Target: Cupin domain-containing protein, from Bacteroidota.

Target sequence: MPFIDYNSRTKFKIWDGIYGSVAHSDKATYCHFTIEDGTILPEHSHVHEQWCHVIEGELEFDIAGEKSVLRPGMSAFIPSWAPHSARALTACKVIDCFTPAREDFIELERKAAAEE

Starting binder: GSSEEEERRLFNWLQMYELQLPILRRYLKAMKAAGESSAAIRKAEAAIANDERLYKKYAPEYRRVRRLRRLSKGS

A model of the two together, with the target as the first chain:
């Protein structure tokens, strides 16, 4: 089914203060997340290239030492293995894309769906 | 704000690293097996080492906050 309605998909928490739904292809994971005001995602890295598109709110990113506050209409691009952290200055809504697919998110989604 | 919130936040941070690091190591192993460049391998190794350093940094902070909370409950 090539048409995806994220509102009809399993909702789950990927992190304390970050929740929403995802869809996967063989090559990518797309995420629609709500981020609670004040959420801190500590510095970490991963193989995945990541795009984070801010739909609502103000989200501060630090990516490889470059800091910016993102607002609606802005995106962050995180290269593979780049260290990054984030802090929600308000409640936020974002669309994230990861390549390759986030296998940990696939597993979290599967577990959440099984508990329904 | 509260010390309970700080304890929970630090616990969740440690759990993030514990879940992610094995996954990152599997990707590094696959990169080596695929013959990725030495530069790409070293970048991945440095990133994993940095995440390991941060885990080691936050673990004693978590224990300190948890210990202080227990002492304040006992008073």
């Amino acid at each position: 089914m090539p048409f995806i309605d994220y509102n009809s998909r399993t909702k789950f928490k990927i992190w304390d203060g970050i929740y929403g739904s995802v869809a996967h292809s063989d090559k990518a994971t797309y995420c629609h997340f709500t981020i609670e005001d004040g959420t801190i995602l500590p510095e970490h890295s991963h193989v995945h290239e990541q795009w984070c598109h801010v739909i609502e709110g103000e989200l501060e990113f630090d990516i490889a030492g470059e800091k910016s506050v993102l607002r609606p209409g802005m995106s962050a691009f995180i290269p593979s293995w780049a260290p990054h952290s984030a802090r929600a200055l308000t409640a936020c809504k974002v669309i994230d894309c990861f390549t390759p697919a986030r296998e940990d998110f696939i597993e979290l989604e599967r577990k959440a769906a099984a508990e329904e | 704000g509260s010390s309970e919130e700080e304890e929970r936040r630090l616990f969740n941070w440690l759990q993030m690293y514990e879940l992610q690091l094995p996954i990152l190591r599997r990707y590094l192993k696959a990169m080596k097996a695929a013959g990725e460049s030495s530069a790409a391998i070293r970048k991945a190794e440095a990133a994993i080492a940095n995440d390991e350093r941060l885990y080691k940094k936050y673990a004693p902070e978590y224990r300190r906050v948890r210990r202080l909370r227990r002492l304040s409950k006992g008073s």

All structures and outcomes here are computed predictions, and none comes from an experiment.

Does the R9M+D51S candidate bind more or less avidly than the baseline, the best design so far?

Prediction: Less avidly. Binder R9 has no steady target contact, but D51 packs against target H44 and hydrogen-bonds to S45, including its backbone. Serine may be too short for this, though the candidate cannot be placed reliably and neither mutation is tested alone.

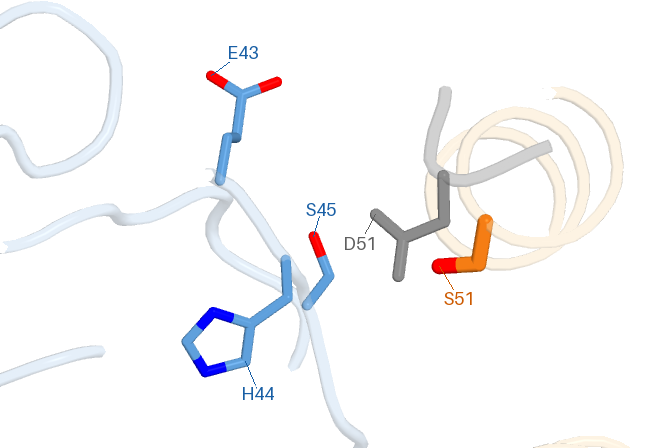
D51S near target E43, H44 and S45, with the old side chain gray, the new one orange and target residues blue. Here and below, any dashes link polar atoms that lie close in one sampled model; the text counts only contacts that most of the models share.

How does R26L+A44G stack up against the baseline on binding?

Prediction: Behind it. In the binder's first helix, uncharged leucine gives up R26's salt bridge to target E103. In the second, glycine only grazes target W81, where alanine's methyl group packed. Either loss could be responsible.

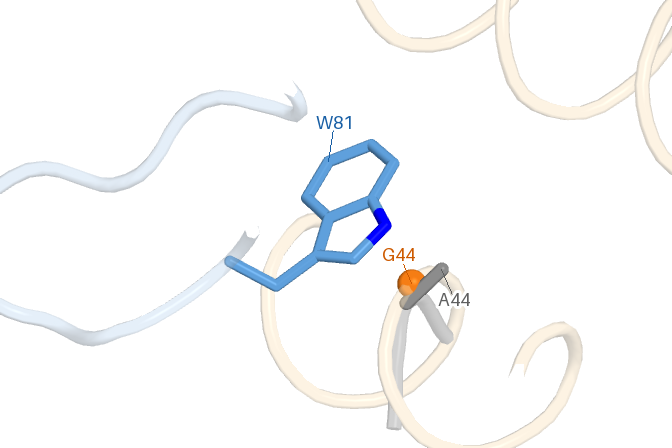
A44G beside target W81.

Would Y27M+Y58M disrupt binding?

Prediction: Yes, severely. Binder Y27 rests on target V47 and P100, while Y58 makes no steady contact. Flexible methionine may be a poor substitute for the flat ring at 27, but the candidate's placement is uncertain and the two effects cannot be separated.

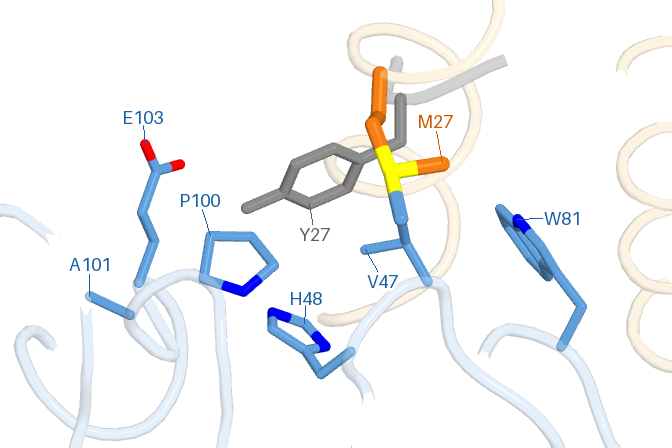
Y27M near target V47, W81 and P100.

Would the binder bind better or worse after A47R?

Prediction: Much worse. Binder A47, in the second helix, lies against target W81 and hydrogen-bonds through its backbone to S45. No dependable arrangement emerges with arginine, which probably needs more room than this close approach allows.

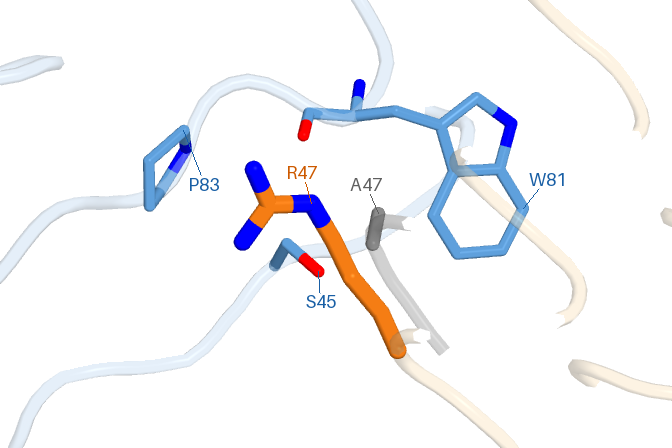
A47R near target S45, W81 and P83.

Would L24N leave the binder binding any differently from the baseline?

Prediction: Yes, far more strongly. Binder L24, in the first helix, packs against target H46 and W81. Asparagine keeps the W81 contact and adds a hydrogen bond to the target's S45 backbone. Its amide likely satisfies a polar group that leucine can only cover. L24N joins the baseline.

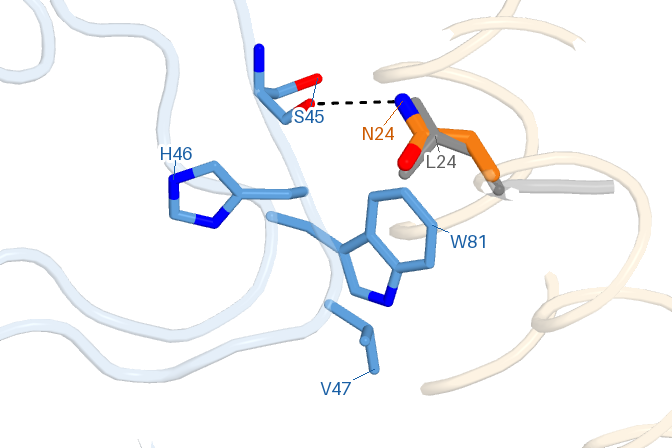
L24N among target S45, H46, V47 and W81.

Does the N12S+Q15F candidate bind more or less avidly than the baseline?

Prediction: More avidly. Binder N12 hydrogen-bonds to target D16, and serine stays against that residue, bonding to its backbone. Binder Q15 has no steady partner, whereas phenylalanine packs on the hydrophobic target residues W15 and L108. Binder Y17 and L19 also gain packing on target H44 and D104, respectively. The mutations share the credit, and both are carried forward.

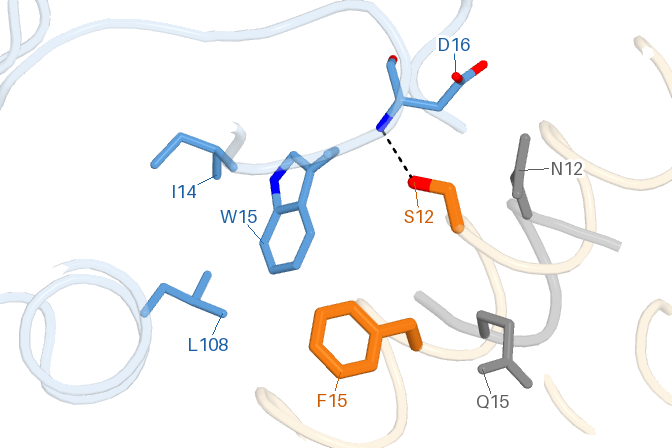
N12S and Q15F near target W15, D16 and L108.

How does Y58F compare with the baseline on binding?

Prediction: Behind it. Binder residue 58, in the second helix, only brushes target P42 with or without its hydroxyl. The contacts do not explain the decline.

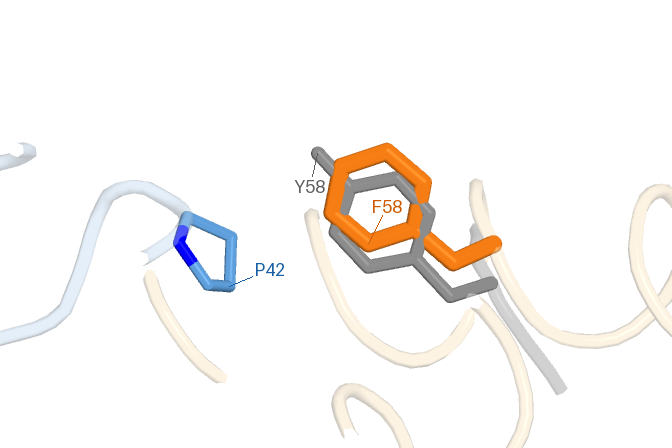
Y58F beside target P42.

Would D51E disrupt binding?

Prediction: Yes, badly. Glutamate keeps the charge and the hydrogen bonds to target S45 but loses the packing on H44. Farther away, binder R8 loses its salt bridge to target D16, and S12 loses its bond to that residue's backbone while gaining contact with target W15. The extra methylene may shift how the whole binder sits.

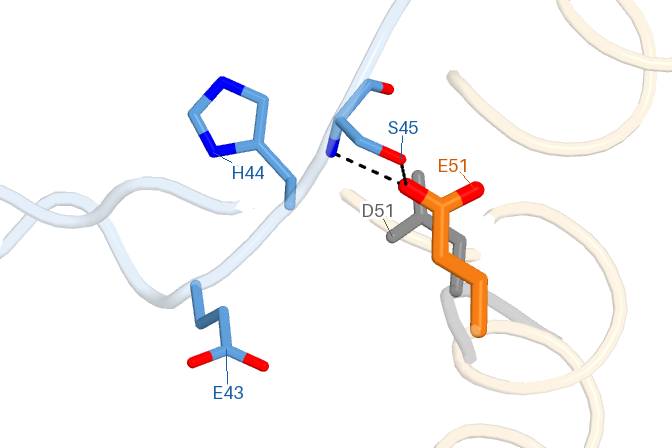
D51E near target E43, H44 and S45.

Is binding better or worse after I23H+A47Y?

Prediction: Much worse, with no reliable placement on the target. Histidine replaces binder I23, which packs against target E103 and D104, and tyrosine puts a large ring where A47 meets target W81. Crowding at 47 would agree with the arginine result, though I23H may contribute.

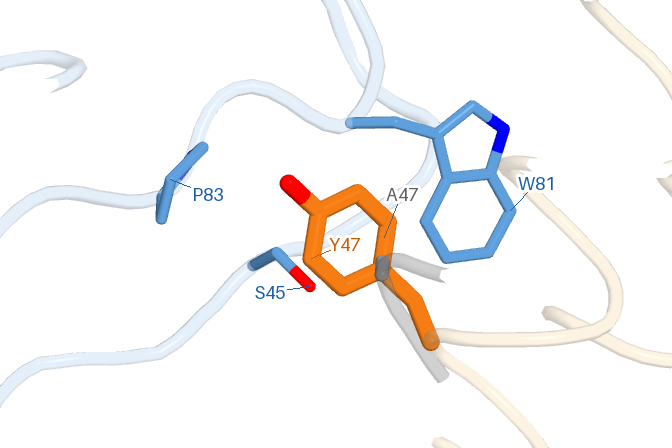
A47Y near target S45, W81 and P83.

Would F15M+N24Y bind any differently from the baseline?

Prediction: Yes, far more weakly, and its position is uncertain. Methionine removes the binder ring that packs on target W15 and L108. Tyrosine replaces binder N24, which in this baseline bonds to the backbones of both target S45 and V47. It may be too bulky for that pocket, but either mutation could matter.

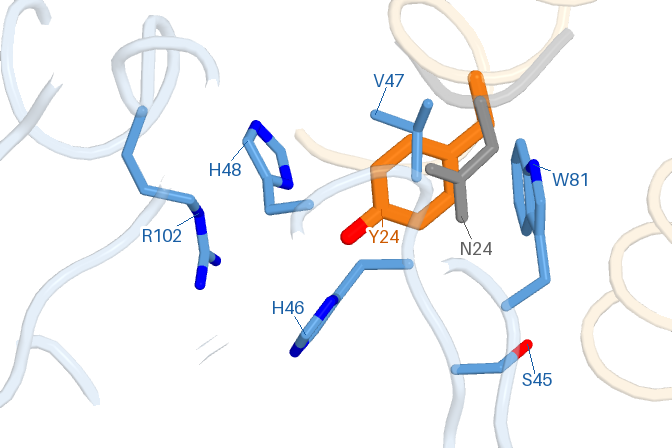
N24Y among target S45, H46, V47 and W81.

Does the S12K candidate bind more or less avidly than the baseline?

Prediction: Far less avidly. Lysine forms a salt bridge with target D16 in place of serine's bond to its backbone. However, binder R8 loses its own bridge to D16, and W13 loses its bond to the target's I40 backbone. Binder Y27 gains packing on target H48 and W81, which does not compensate. The long lysine seems to displace R8 and unsettle its neighbours.

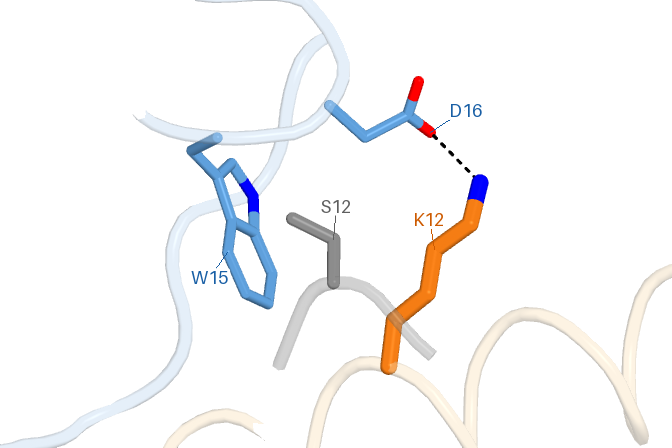
S12K beside target W15 and D16.

Where does Y27F stand against the baseline on binding?

Prediction: Far behind it. The ring still packs on target V47 and P100, yet binder F15, L19 and N24 lose packing on target W15, L108 and H46, respectively. The hydroxyl may help position the first helix, although no hydrogen bond from it is seen that would explain this.

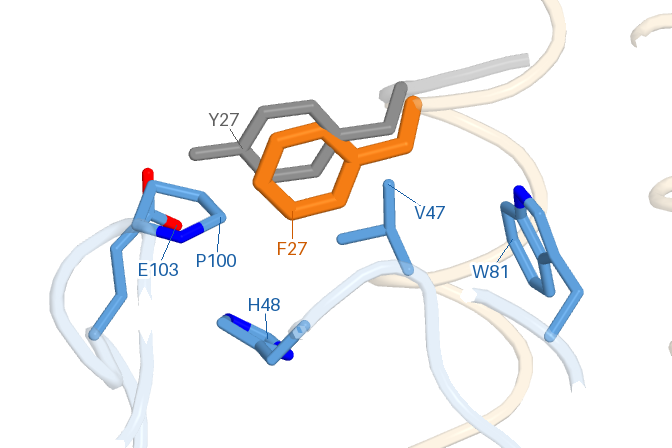
Y27F near target V47, H48, W81 and P100.

Would Q20H disrupt binding?

Prediction: Yes, binding weakens. Binder Q20 lightly touches target W15, H44, S45, H46, R102 and D104. Histidine packs on W15 and hydrogen-bonds to R102, so the contacts alone do not account for the result. A rigid ring may carry a cost in this surrounded position.

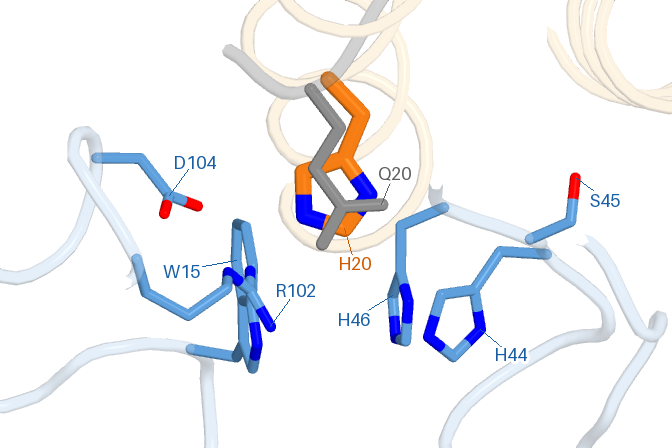
Q20H among target W15, H44, R102 and D104.

Would the binder bind better or worse after W13M+M31E?

Prediction: Much worse. Binder W13 packs on target I40 and P42 and bonds to the I40 backbone, while methionine, lacking the indole and its NH, keeps only P42. At binder position 31, charged glutamate merely skims target V47 and W81, where methionine packed on W81. Binder R8 and S12 also lose contacts with target D16. The damage cannot be assigned to one mutation.

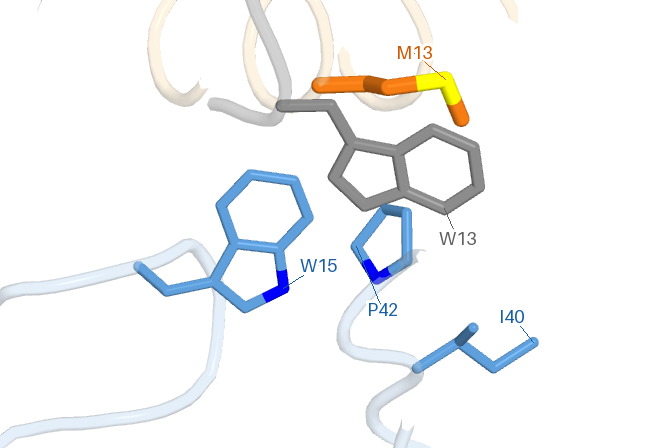
W13M near target W15, I40 and P42.

Would R8N+S12L change binding relative to the baseline?

Prediction: Yes, it becomes far weaker. Shorter, neutral asparagine loses binder R8's salt bridge to target D16. Leucine still packs on D16, but its side chain cannot hydrogen-bond. Binder W13 also loses its bond to target I40, and F15 its packing on target W15 and L108, suggesting that this end of the helix loosens.

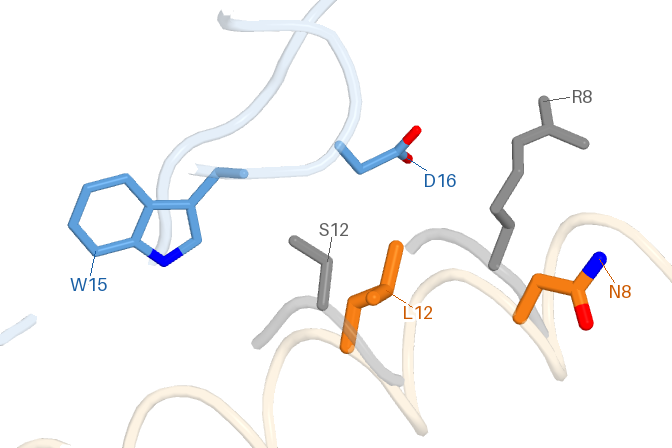
S12L and R8N near target W15 and D16.

Does the R9M+F15Y candidate bind more or less avidly than the baseline?

Prediction: Far less avidly. Binder residue 9 is marginal either way, with arginine grazing target D16 and I40 and methionine only I40. Tyrosine loses F15's packing on target W15 and L108, while binder S12 and Y17 lose contacts with target D16 and H44, respectively. The hydroxyl may suit the hydrophobic patch poorly, though R9M could share the blame.

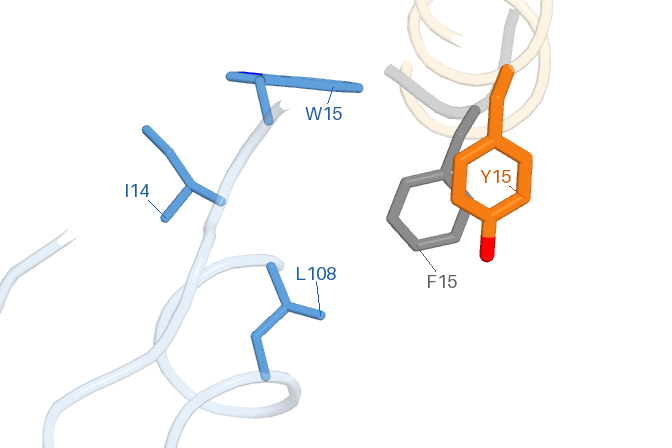
F15Y near target I14, W15 and L108.

How does Q20T+K43T stack up against the baseline on binding?

Prediction: Roughly level, so the baseline stays. Threonine at binder position 20 keeps only light contact with target R102 and D104. At 43, threonine gives up lysine's bond to the target's S80 backbone and most of its contact with W81. Those interactions appear dispensable, unless the two mutations offset each other.

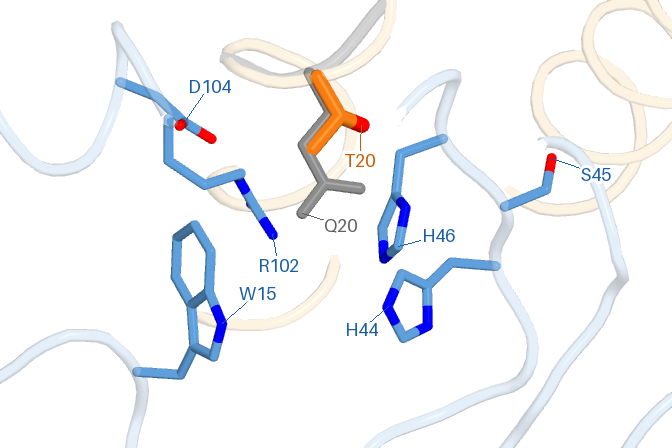
Q20T among target W15, H44, R102 and D104.

The best design overall carries N12S+Q15F+L24N. It is predicted to bind far better than the starting binder, with a confidently modelled interface.

Final binder: GSSEEEERRLFSWLFMYELQLPINRRYLKAMKAAGESSAAIRKAEAAIANDERLYKKYAPEYRRVRRLRRLSKGS

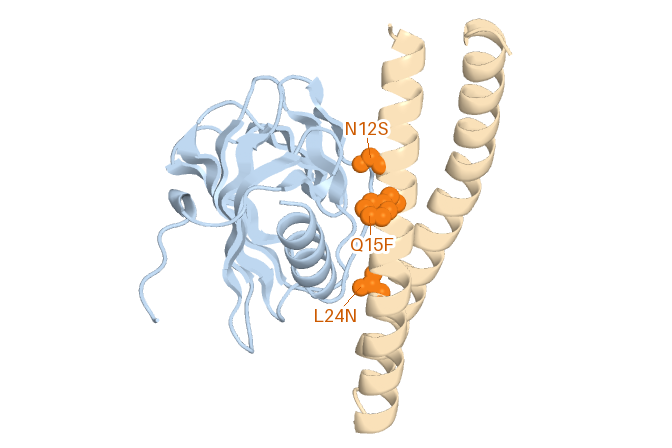
The whole final complex, with the target pale blue, the binder pale orange and side chains that differ from the start as orange spheres.

Against this target, the predictions favor close-fitting polar groups along the loop around S45. Binder N24, the clearest single gain, bonds to the backbone there, and D51 grips S45 with a side chain shorter than glutamate. Binder Y17 and N50 add bonds to target E43. Binder position 47 appears to need a small residue such as alanine, packing on target W81 alongside M31, A44 and I48.

On the hydrophobic surfaces, the predictions favor binder W13 against target I40 and P42, F15 against target W15 and L108, and Y27, hydroxyl included, against target V47 and P100. Binder M16, L19 and I23 fill out the packing along that helix. For the acidic target residues, the favored arrangement is binder R8 with a small polar S12 at D16, and binder R26 at E103, although several of these preferences rest on paired mutations.

The predictions argue against bulk at binder positions 12, 24 and 47, histidine at 20, and removing the hydroxyl at 27 or 58. They also discourage gaining a salt bridge or hydrogen bond at the expense of neighbouring contacts.